# Substitutions in a minibinder against a Roadblock/LAMTOR2 protein

The target was a Roadblock/LAMTOR2 domain-containing protein from Micromonosporaceae.

Target sequence: MASTTGPQFRIESVCDAVKSVAADGDAPTLVTLTATGATVTGRADVWPGGAPAADAIGATLAGMARLIARHPAMFDPTVAGYGVILPAERVAFAADRTGTTHHIQLPGVPTEPLRPDRWSAICDGLTAMINAAR

Starting binder sequence: MEKNKYLTLEIARQFAFVDNLRKELGVKELDKLDEDVISFFDKKIKEGIDASTDEEAKKLREEWQKELKEIVKKYPR

Co-folded model of the target and the binder:
Amino acid sequence: MASTTGPQFRIESVCDAVKSVAADGDAPTLVTLTATGATVTGRADVWPGGAPAADAIGATLAGMARLIARHPAMFDPTVAGYGVILPAERVAFAADRTGTTHHIQLPGVPTEPLRPDRWSAICDGLTAMINAAR
Amino acid sequence: MEKNKYLTLEIARQFAFVDNLRKELGVKELDKLDEDVISFFDKKIKEGIDASTDEEAKKLREEWQKELKEIVKKYPR
């Protein structure tokens, strides 16, 4: 049973983005993944002011997924996945078109441990975004 | 998302802004608020609103935050 449809990203692209983003600071970072690499889509300035980065991310991803579903022509069909890098929480997530969510643990002690319910919201949001990007 | 990169970034920024503001104000009618916010962006996209530069994106940011603040304020705490 084939589970792969459409473009696929390489996990190495996620790992490369993690290294680059974590070297730049602790800002939560949204990435768009294609077959050739990762592009940073949003950084700390996506979450302005005193917004708790991890708490707002799930809602942002869910909203984006609803808009992608309504306006597919606005979004690039070559997208192979979406990811979120959370340097302060020492984790990263990437969802692919097969329905798999990849979890990458960053080395070091998190300054802001990620609550399990926020973890699920991020993974669900990323999956919804890539499923909507048809 | 290279296509419409600036617009996509501003929409994501505004979802985060609304989520933060509704939490600070204690808004309870989350389903209705969510529908209003989605309808707001749906209208902007259908109108062909876009941004091609950092300066244009910044102007949209300021305008949209004012409008979305009024949307959030419609809901009781």

Every structure and every verdict on binding here came from a computed prediction, and none was measured.

## Trial 1: Glu35Tyr

Glu35Tyr, in the binder's second helix, was predicted to be neutral. Neither glutamate nor tyrosine made steady contact with the target, which probably explains why trading a charge for a ring mattered so little. The starting sequence remained the working design.

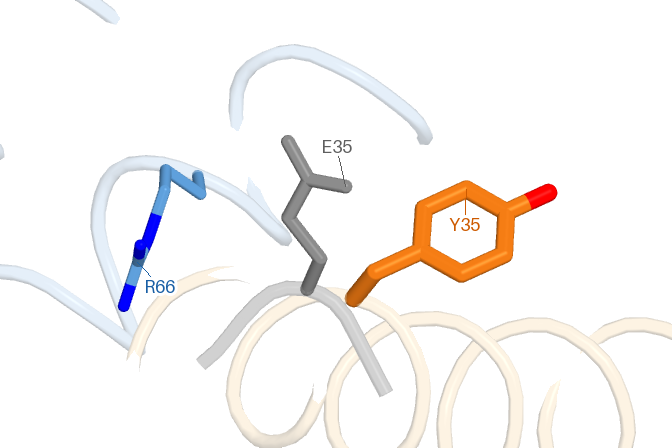
Glu35Tyr and target Arg66, with the old side chain in gray, the new one in orange and the target residue in blue. Here and below, any dashes link polar atoms that lie close in one sampled model; the text follows the consensus of the predictions, so the two can differ.

## Trial 2: Ile45Arg

Ile45Arg, also in helix 2, ranked far lower and was dropped. Isoleucine had rested against target His71 and Met74, whereas the variant could not be placed confidently on the target. A long, charged side chain seems a poor replacement for this compact hydrophobic contact.

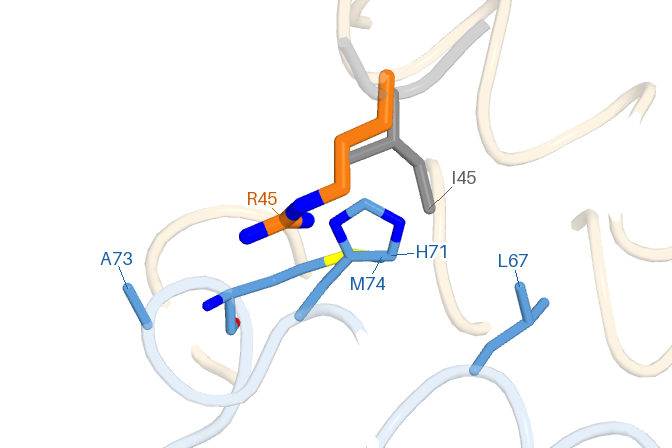
Ile45Arg overlaid on the earlier pose, with target Leu67, His71, Ala73 and Met74.

## Trial 3: Asp42Asn

The helix 2 substitution Asp42Asn was predicted to be deleterious and was not kept. Aspartate had formed a salt bridge with target Arg70 and a hydrogen bond to target His71. Asparagine still bonded to the histidine and packed against it, but this apparently did not repay the lost charge pairing.

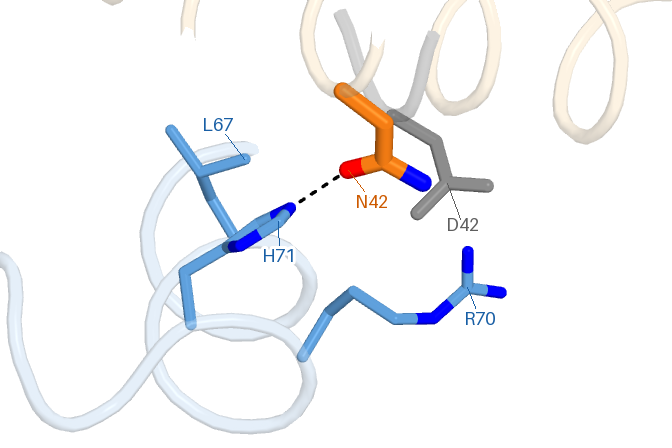
Asp42Asn with target Leu67, Arg70 and His71.

## Trial 4: Leu7Met, Arg13His and Phe41Ile

Together, Leu7Met, Arg13His and Phe41Ile ranked far lower and were discarded. In binder helix 1, Leu7 had touched target Met74, while Arg13 had paired with target Asp45 and lain against target Val46. In helix 2, Phe41 had met target Leu67. The variant had no reliable pose, and no single substitution can be blamed.

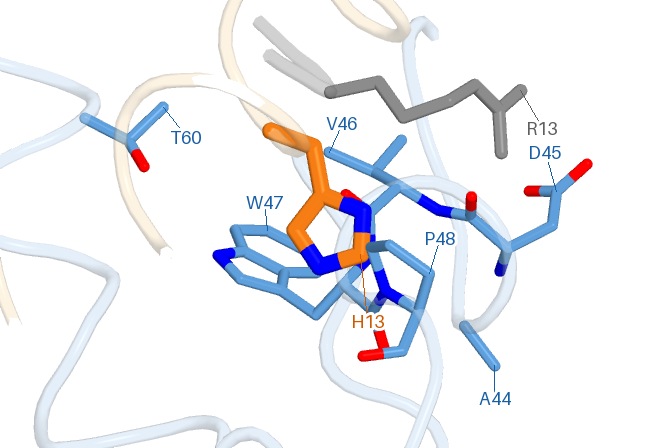
Arg13His overlaid on the earlier pose, with target residues including Asp45 and Val46.

## Trial 5: Asp42Ile

Asp42Ile ranked about level with the working design, which stayed unchanged. Isoleucine exchanged aspartate's polar bonds for packing against target Leu67, Arg70 and His71. Binder Glu35 took over the salt bridge to target Arg70, although binder Asn4 and Thr8 lost their contacts. The new packing and replacement bridge may explain why isoleucine was tolerated where asparagine was not.

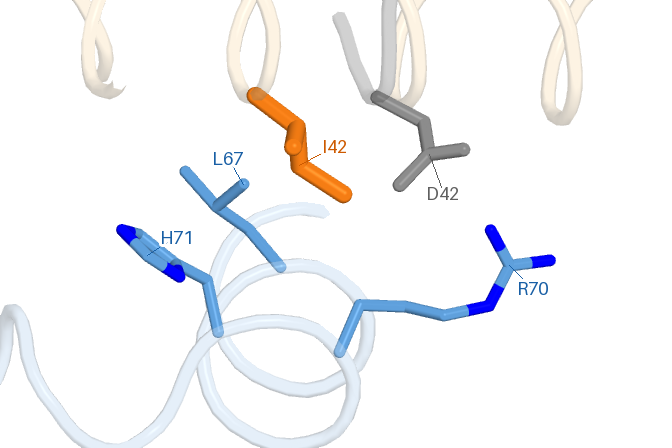
Asp42Ile with target Leu67, Arg70 and His71.

## Trial 6: Arg13Val, Phe15Val and Phe41Val

The combination of Arg13Val, Phe15Val and Phe41Val was predicted to be strongly deleterious and was rejected. Binder Phe15, in helix 1, had spanned target Thr60, Gly63, Met64 and Leu67. Valine lacks both the reach of the phenylalanines and arginine's charge for target Asp45. Any of these losses could have mattered, and no confident pose emerged to inspect.

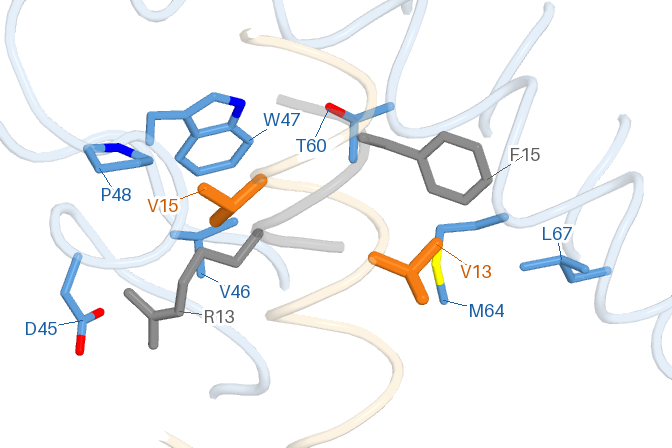
Phe15Val and Arg13Val overlaid on the earlier pose, with target residues including Asp45, Met64 and Leu67.

## Trial 7: Leu9Gln and Asn20Gly

With Leu9Gln and Asn20Gly in helix 1, the binder ranked higher and became the working design. Glutamine preserved leucine's packing against target Thr41 and added a hydrogen bond to its backbone. Binder position 20 had no steady contact before or after. The new bond is a plausible cause, but neither substitution was tried alone.

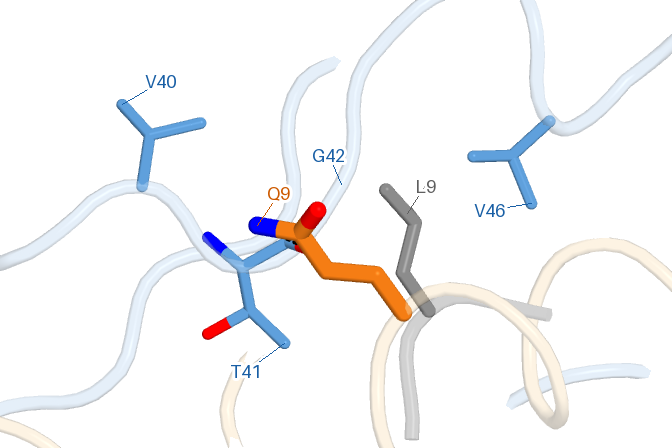
Leu9Gln with target Val40, Thr41, Gly42 and Val46.

## Trial 8: Lys3Phe, Phe15Asp and Ala16Tyr

Lys3Phe, Phe15Asp and Ala16Tyr, all in helix 1, ranked far lower and were set aside. Binder Lys3 had only grazed target Ala73 and Met74, and binder Ala16 had sat against target Trp47. A charge on the largely hydrophobic patch under position 15, or extra bulk at 16, could be responsible, though the variant's pose was too uncertain to tell.

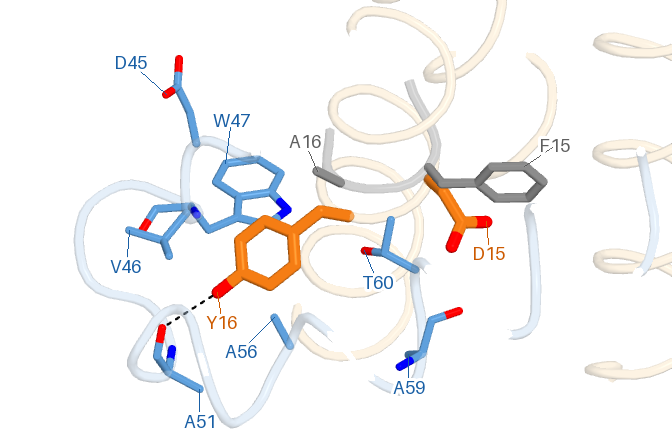
Ala16Tyr and Phe15Asp with target residues including Trp47, Ala56 and Thr60.

## Trial 9: Ala12His and Phe15His

Pairing Ala12His with Phe15His in helix 1 was predicted to be deleterious, so neither was kept. Binder His12 packed against target Leu30, Thr60 and Met64, where alanine had hardly reached. However, binder His15 lacked phenylalanine's contacts with target Met64 and Leu67, and binder Arg13 lost its salt bridge. These losses may have outweighed the added packing.

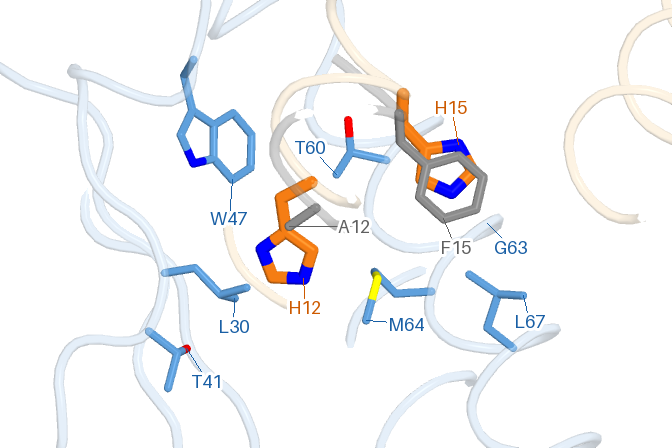
Phe15His and Ala12His with target residues including Leu30, Thr60, Met64 and Leu67.

## Trial 10: Ala16Ser, Asp34Gln and Asp42Glu

A variant carrying Ala16Ser, Asp34Gln and Asp42Glu ranked lower and was dropped. The backbone of binder Ser16 hydrogen-bonded to target Thr60. In helix 2, Gln34 leaned on target Arg66, and Glu42 formed a salt bridge with target Arg70. Meanwhile, binder Ile38 and Ile45 lost target Leu67 and His71, respectively, so the gains may have come at the expense of more valuable packing.

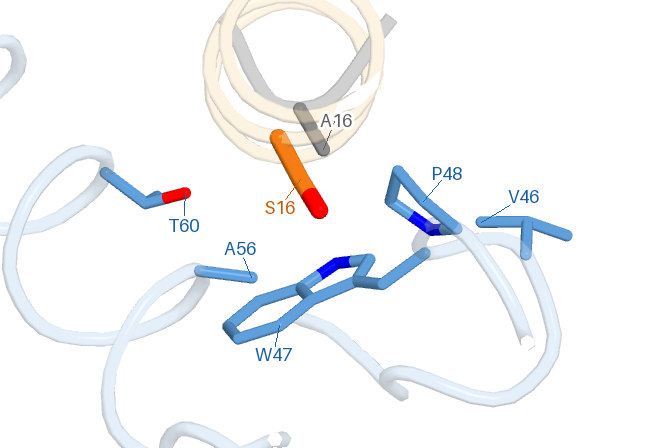
Ala16Ser with target residues including Trp47, Ala56 and Thr60.

## Trial 11: Ala12Phe

Ala12Phe was predicted to be beneficial and joined the working design. Alanine had only brushed target Thr60 and Met64. Phenylalanine packed against both and reached target Leu30, Gly42, Arg43 and Ala44, apparently filling a hollow between the target's helix and strands. Nearby, binder Ala16 switched from target Trp47 to Ala44.

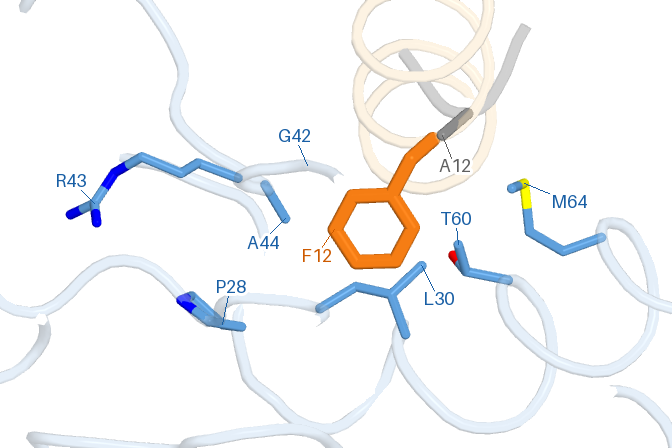
Ala12Phe with target residues including Leu30, Gly42, Ala44, Thr60 and Met64.

## Trial 12: Lys23Asn

Lys23Asn, further along helix 1, ranked higher and was carried forward. Lysine had hydrogen-bonded to the backbone of target Asp55, while asparagine merely skimmed target Asp55 and Ala56. Binder Asp19 gained hydrogen bonds to target Thr60, but binder Asn4, Ile11 and Phe15 lost some packing. The benefit may have been indirect, as these mixed contacts do not clearly explain it.

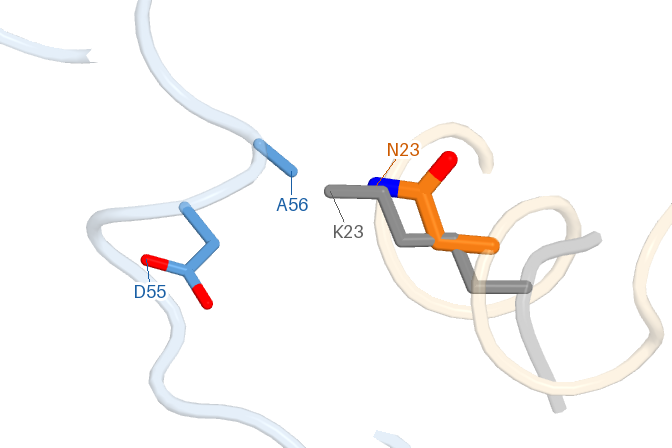
Lys23Asn with target Asp55 and Ala56.

## Trial 13: Ala16Phe

On its own, Ala16Phe ranked far lower and was rejected. Where alanine had touched target Ala44, the ring also reached target Leu30, Gly42, Arg43, Ile57, Thr60 and Met64. Much of that surface already belonged to binder Phe12, which lost target Arg43, Ala44 and Thr60. The two rings, one helical turn apart, probably competed for the same hollow.

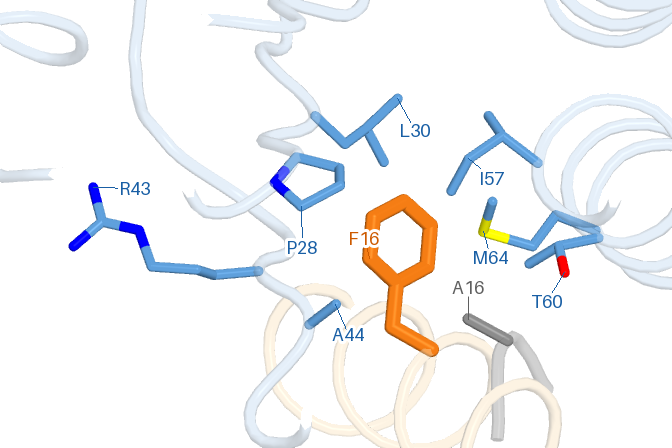
Ala16Phe with target residues including Leu30, Arg43, Ala44 and Ile57.

## Trial 14: Phe15Ile, Ala16Val and Glu24Lys

The helix 1 trio Phe15Ile, Ala16Val and Glu24Lys was predicted to be strongly deleterious and was not retained. The pose shifted, with binder Ile15 meeting target Met64 in place of Thr60, Gly63 and Leu67. Binder Val16 added contact with target Trp47, and position 24 stayed peripheral. Binder Phe12 lost target Gly42, Arg43 and Ala44, suggesting that the branched side chains nearby may have unseated it.

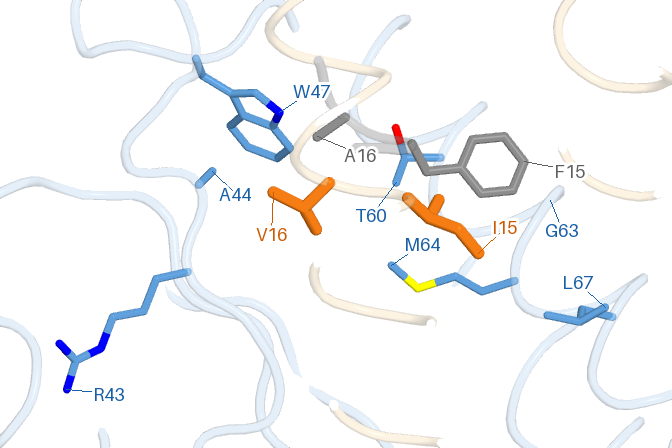
Ala16Val and Phe15Ile with target residues including Ala44, Trp47 and Met64.

## Trial 15: Met1Ser, Gln9Ser and Phe17Tyr

Met1Ser, Gln9Ser and Phe17Tyr together ranked higher, and all entered the working design. At the binder's N-terminus, Ser1 had no steady contact. In helix 1, Ser9 loosened glutamine's contact with target Gly42, and Tyr17 kept target Val46 and Pro48 but lost Trp47. Binder Asn4 and Thr8 gained packing against target Met74 and Thr41, respectively. These small rearrangements do not single out a cause.

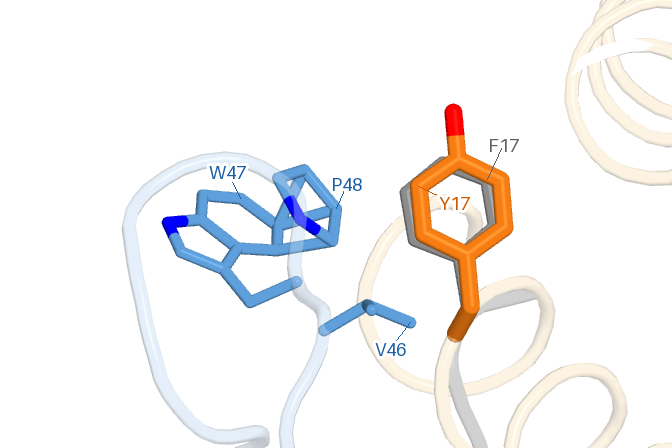
Phe17Tyr with target Val46, Trp47 and Pro48.

## Trial 16: Ala16Phe and Gln65Met

Combining Ala16Phe with Gln65Met lowered the ranking, leaving the working design as it was. Binder position 65, in helix 3, scarcely reached the target with either side chain. Binder Phe16 spread over target residues including Leu30, Thr60 and Met64, while binder Arg13 and Tyr17 lost their packing against the target loop around Val46. The ring may have pried that edge of the interface apart.

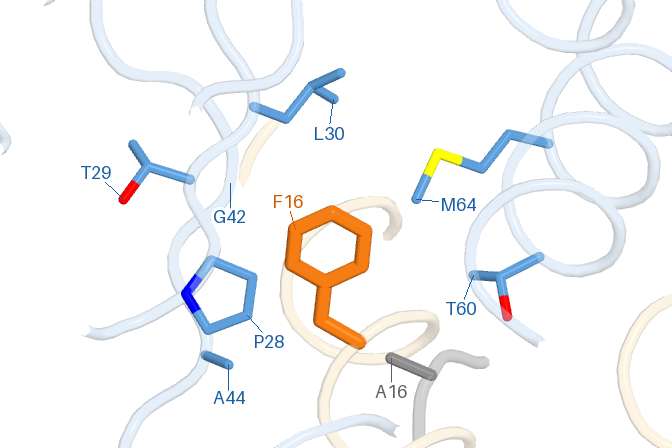
Ala16Phe with target residues including Thr29, Leu30, Ala44 and Met64.

## Trial 17: Ala16Phe

Tried alone on the updated working design, Ala16Phe was again predicted to be deleterious and was dropped. In a shifted pose, the ring left target Ala44 for a patch including Leu30, Trp47, Thr60 and Met64. Binder Phe12 lost target Gly42 and Arg43, which again suggests crowding between the rings.

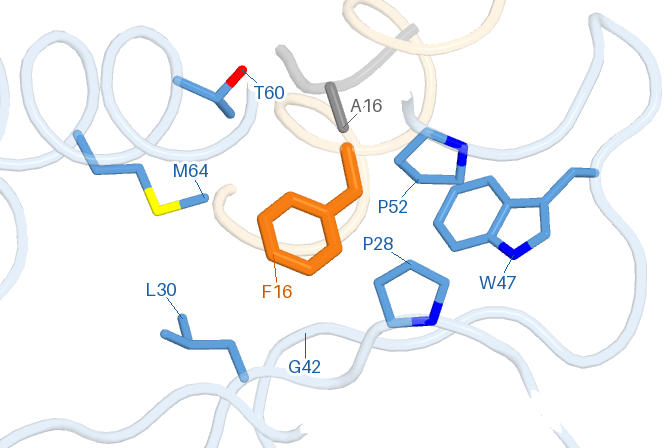
Ala16Phe with target residues including Pro28, Leu30, Trp47 and Pro52.

## Trial 18: Ala16Phe, Gly20Ala and Glu24Lys

Ala16Phe with Gly20Ala and Glu24Lys ranked lower and was not adopted. Binder Ala20 gained packing against target Pro52, and binder Lys24 hydrogen-bonded to the backbone of target Pro48. Yet the pose shifted, binder Phe16 entered the hollow, and binder Phe12 lost target Gly42 and Arg43. The peripheral gains apparently could not offset that disruption.

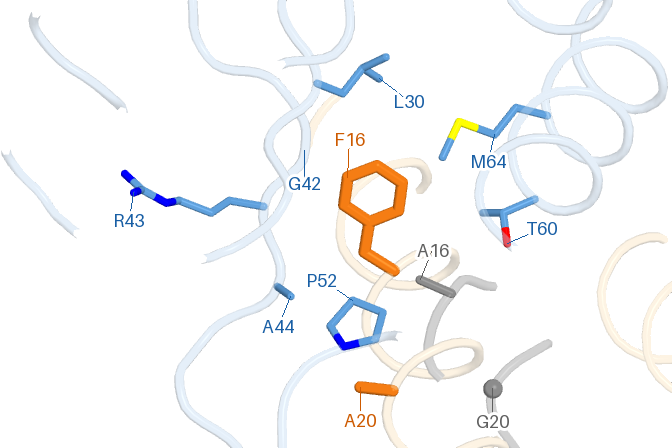
Ala16Phe and Gly20Ala with target residues including Leu30, Arg43 and Pro52.

## The final design

The best design came from trial 15 and ranked far higher than the start, with a confidently predicted interface. It carried Met1Ser, Leu9Ser, Ala12Phe, Phe17Tyr, Asn20Gly and Lys23Asn.

Final sequence: SEKNKYLTSEIFRQFAYVDGLRNELGVKELDKLDEDVISFFDKKIKEGIDASTDEEAKKLREEWQKELKEIVKKYPR

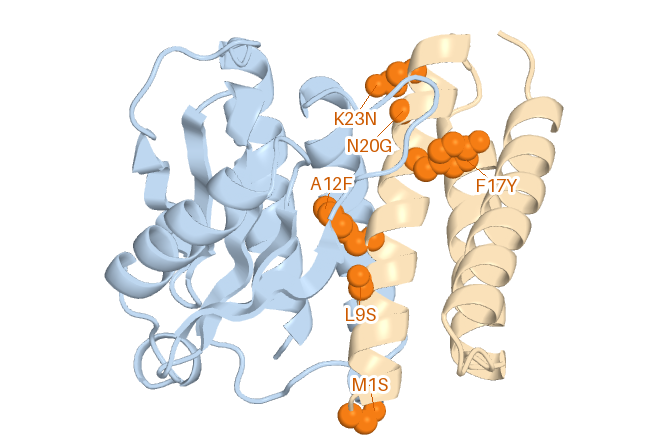
The final complex, with the target in pale blue, the binder in pale orange and side chains that differ from the start as orange spheres.

## What this target wants from a binder

The predictions favor an interface centred on two aromatic residues in binder helix 1: Phe12 in the hollow around target Leu30, Ala44 and Met64, and Phe15 across target Thr60, Gly63 and Leu67. Beside them, they favor alanine at position 16, since every variant with anything larger ranked lower. Asparagine was preferred to lysine at 23. Binder Arg13 paired with target Asp45, and binder Tyr17 lay against target Val46 and Pro48, though positions 13, 15 and 17 were only ever changed in combinations.

In helix 2, the predictions favor keeping hydrophobic Ile38, Phe41 and Ile45 along the target surface from Arg66 to Met74. Position 42 accepted either aspartate, pairing with target Arg70, or isoleucine, packing against it.

The changes to avoid are arginine at 45, asparagine at 42, a competing ring at 16 and probably any smaller or more polar residue at 15. Extra bulk was predicted to help where it filled apparently vacant space, and to hurt where it displaced a well-seated neighbour.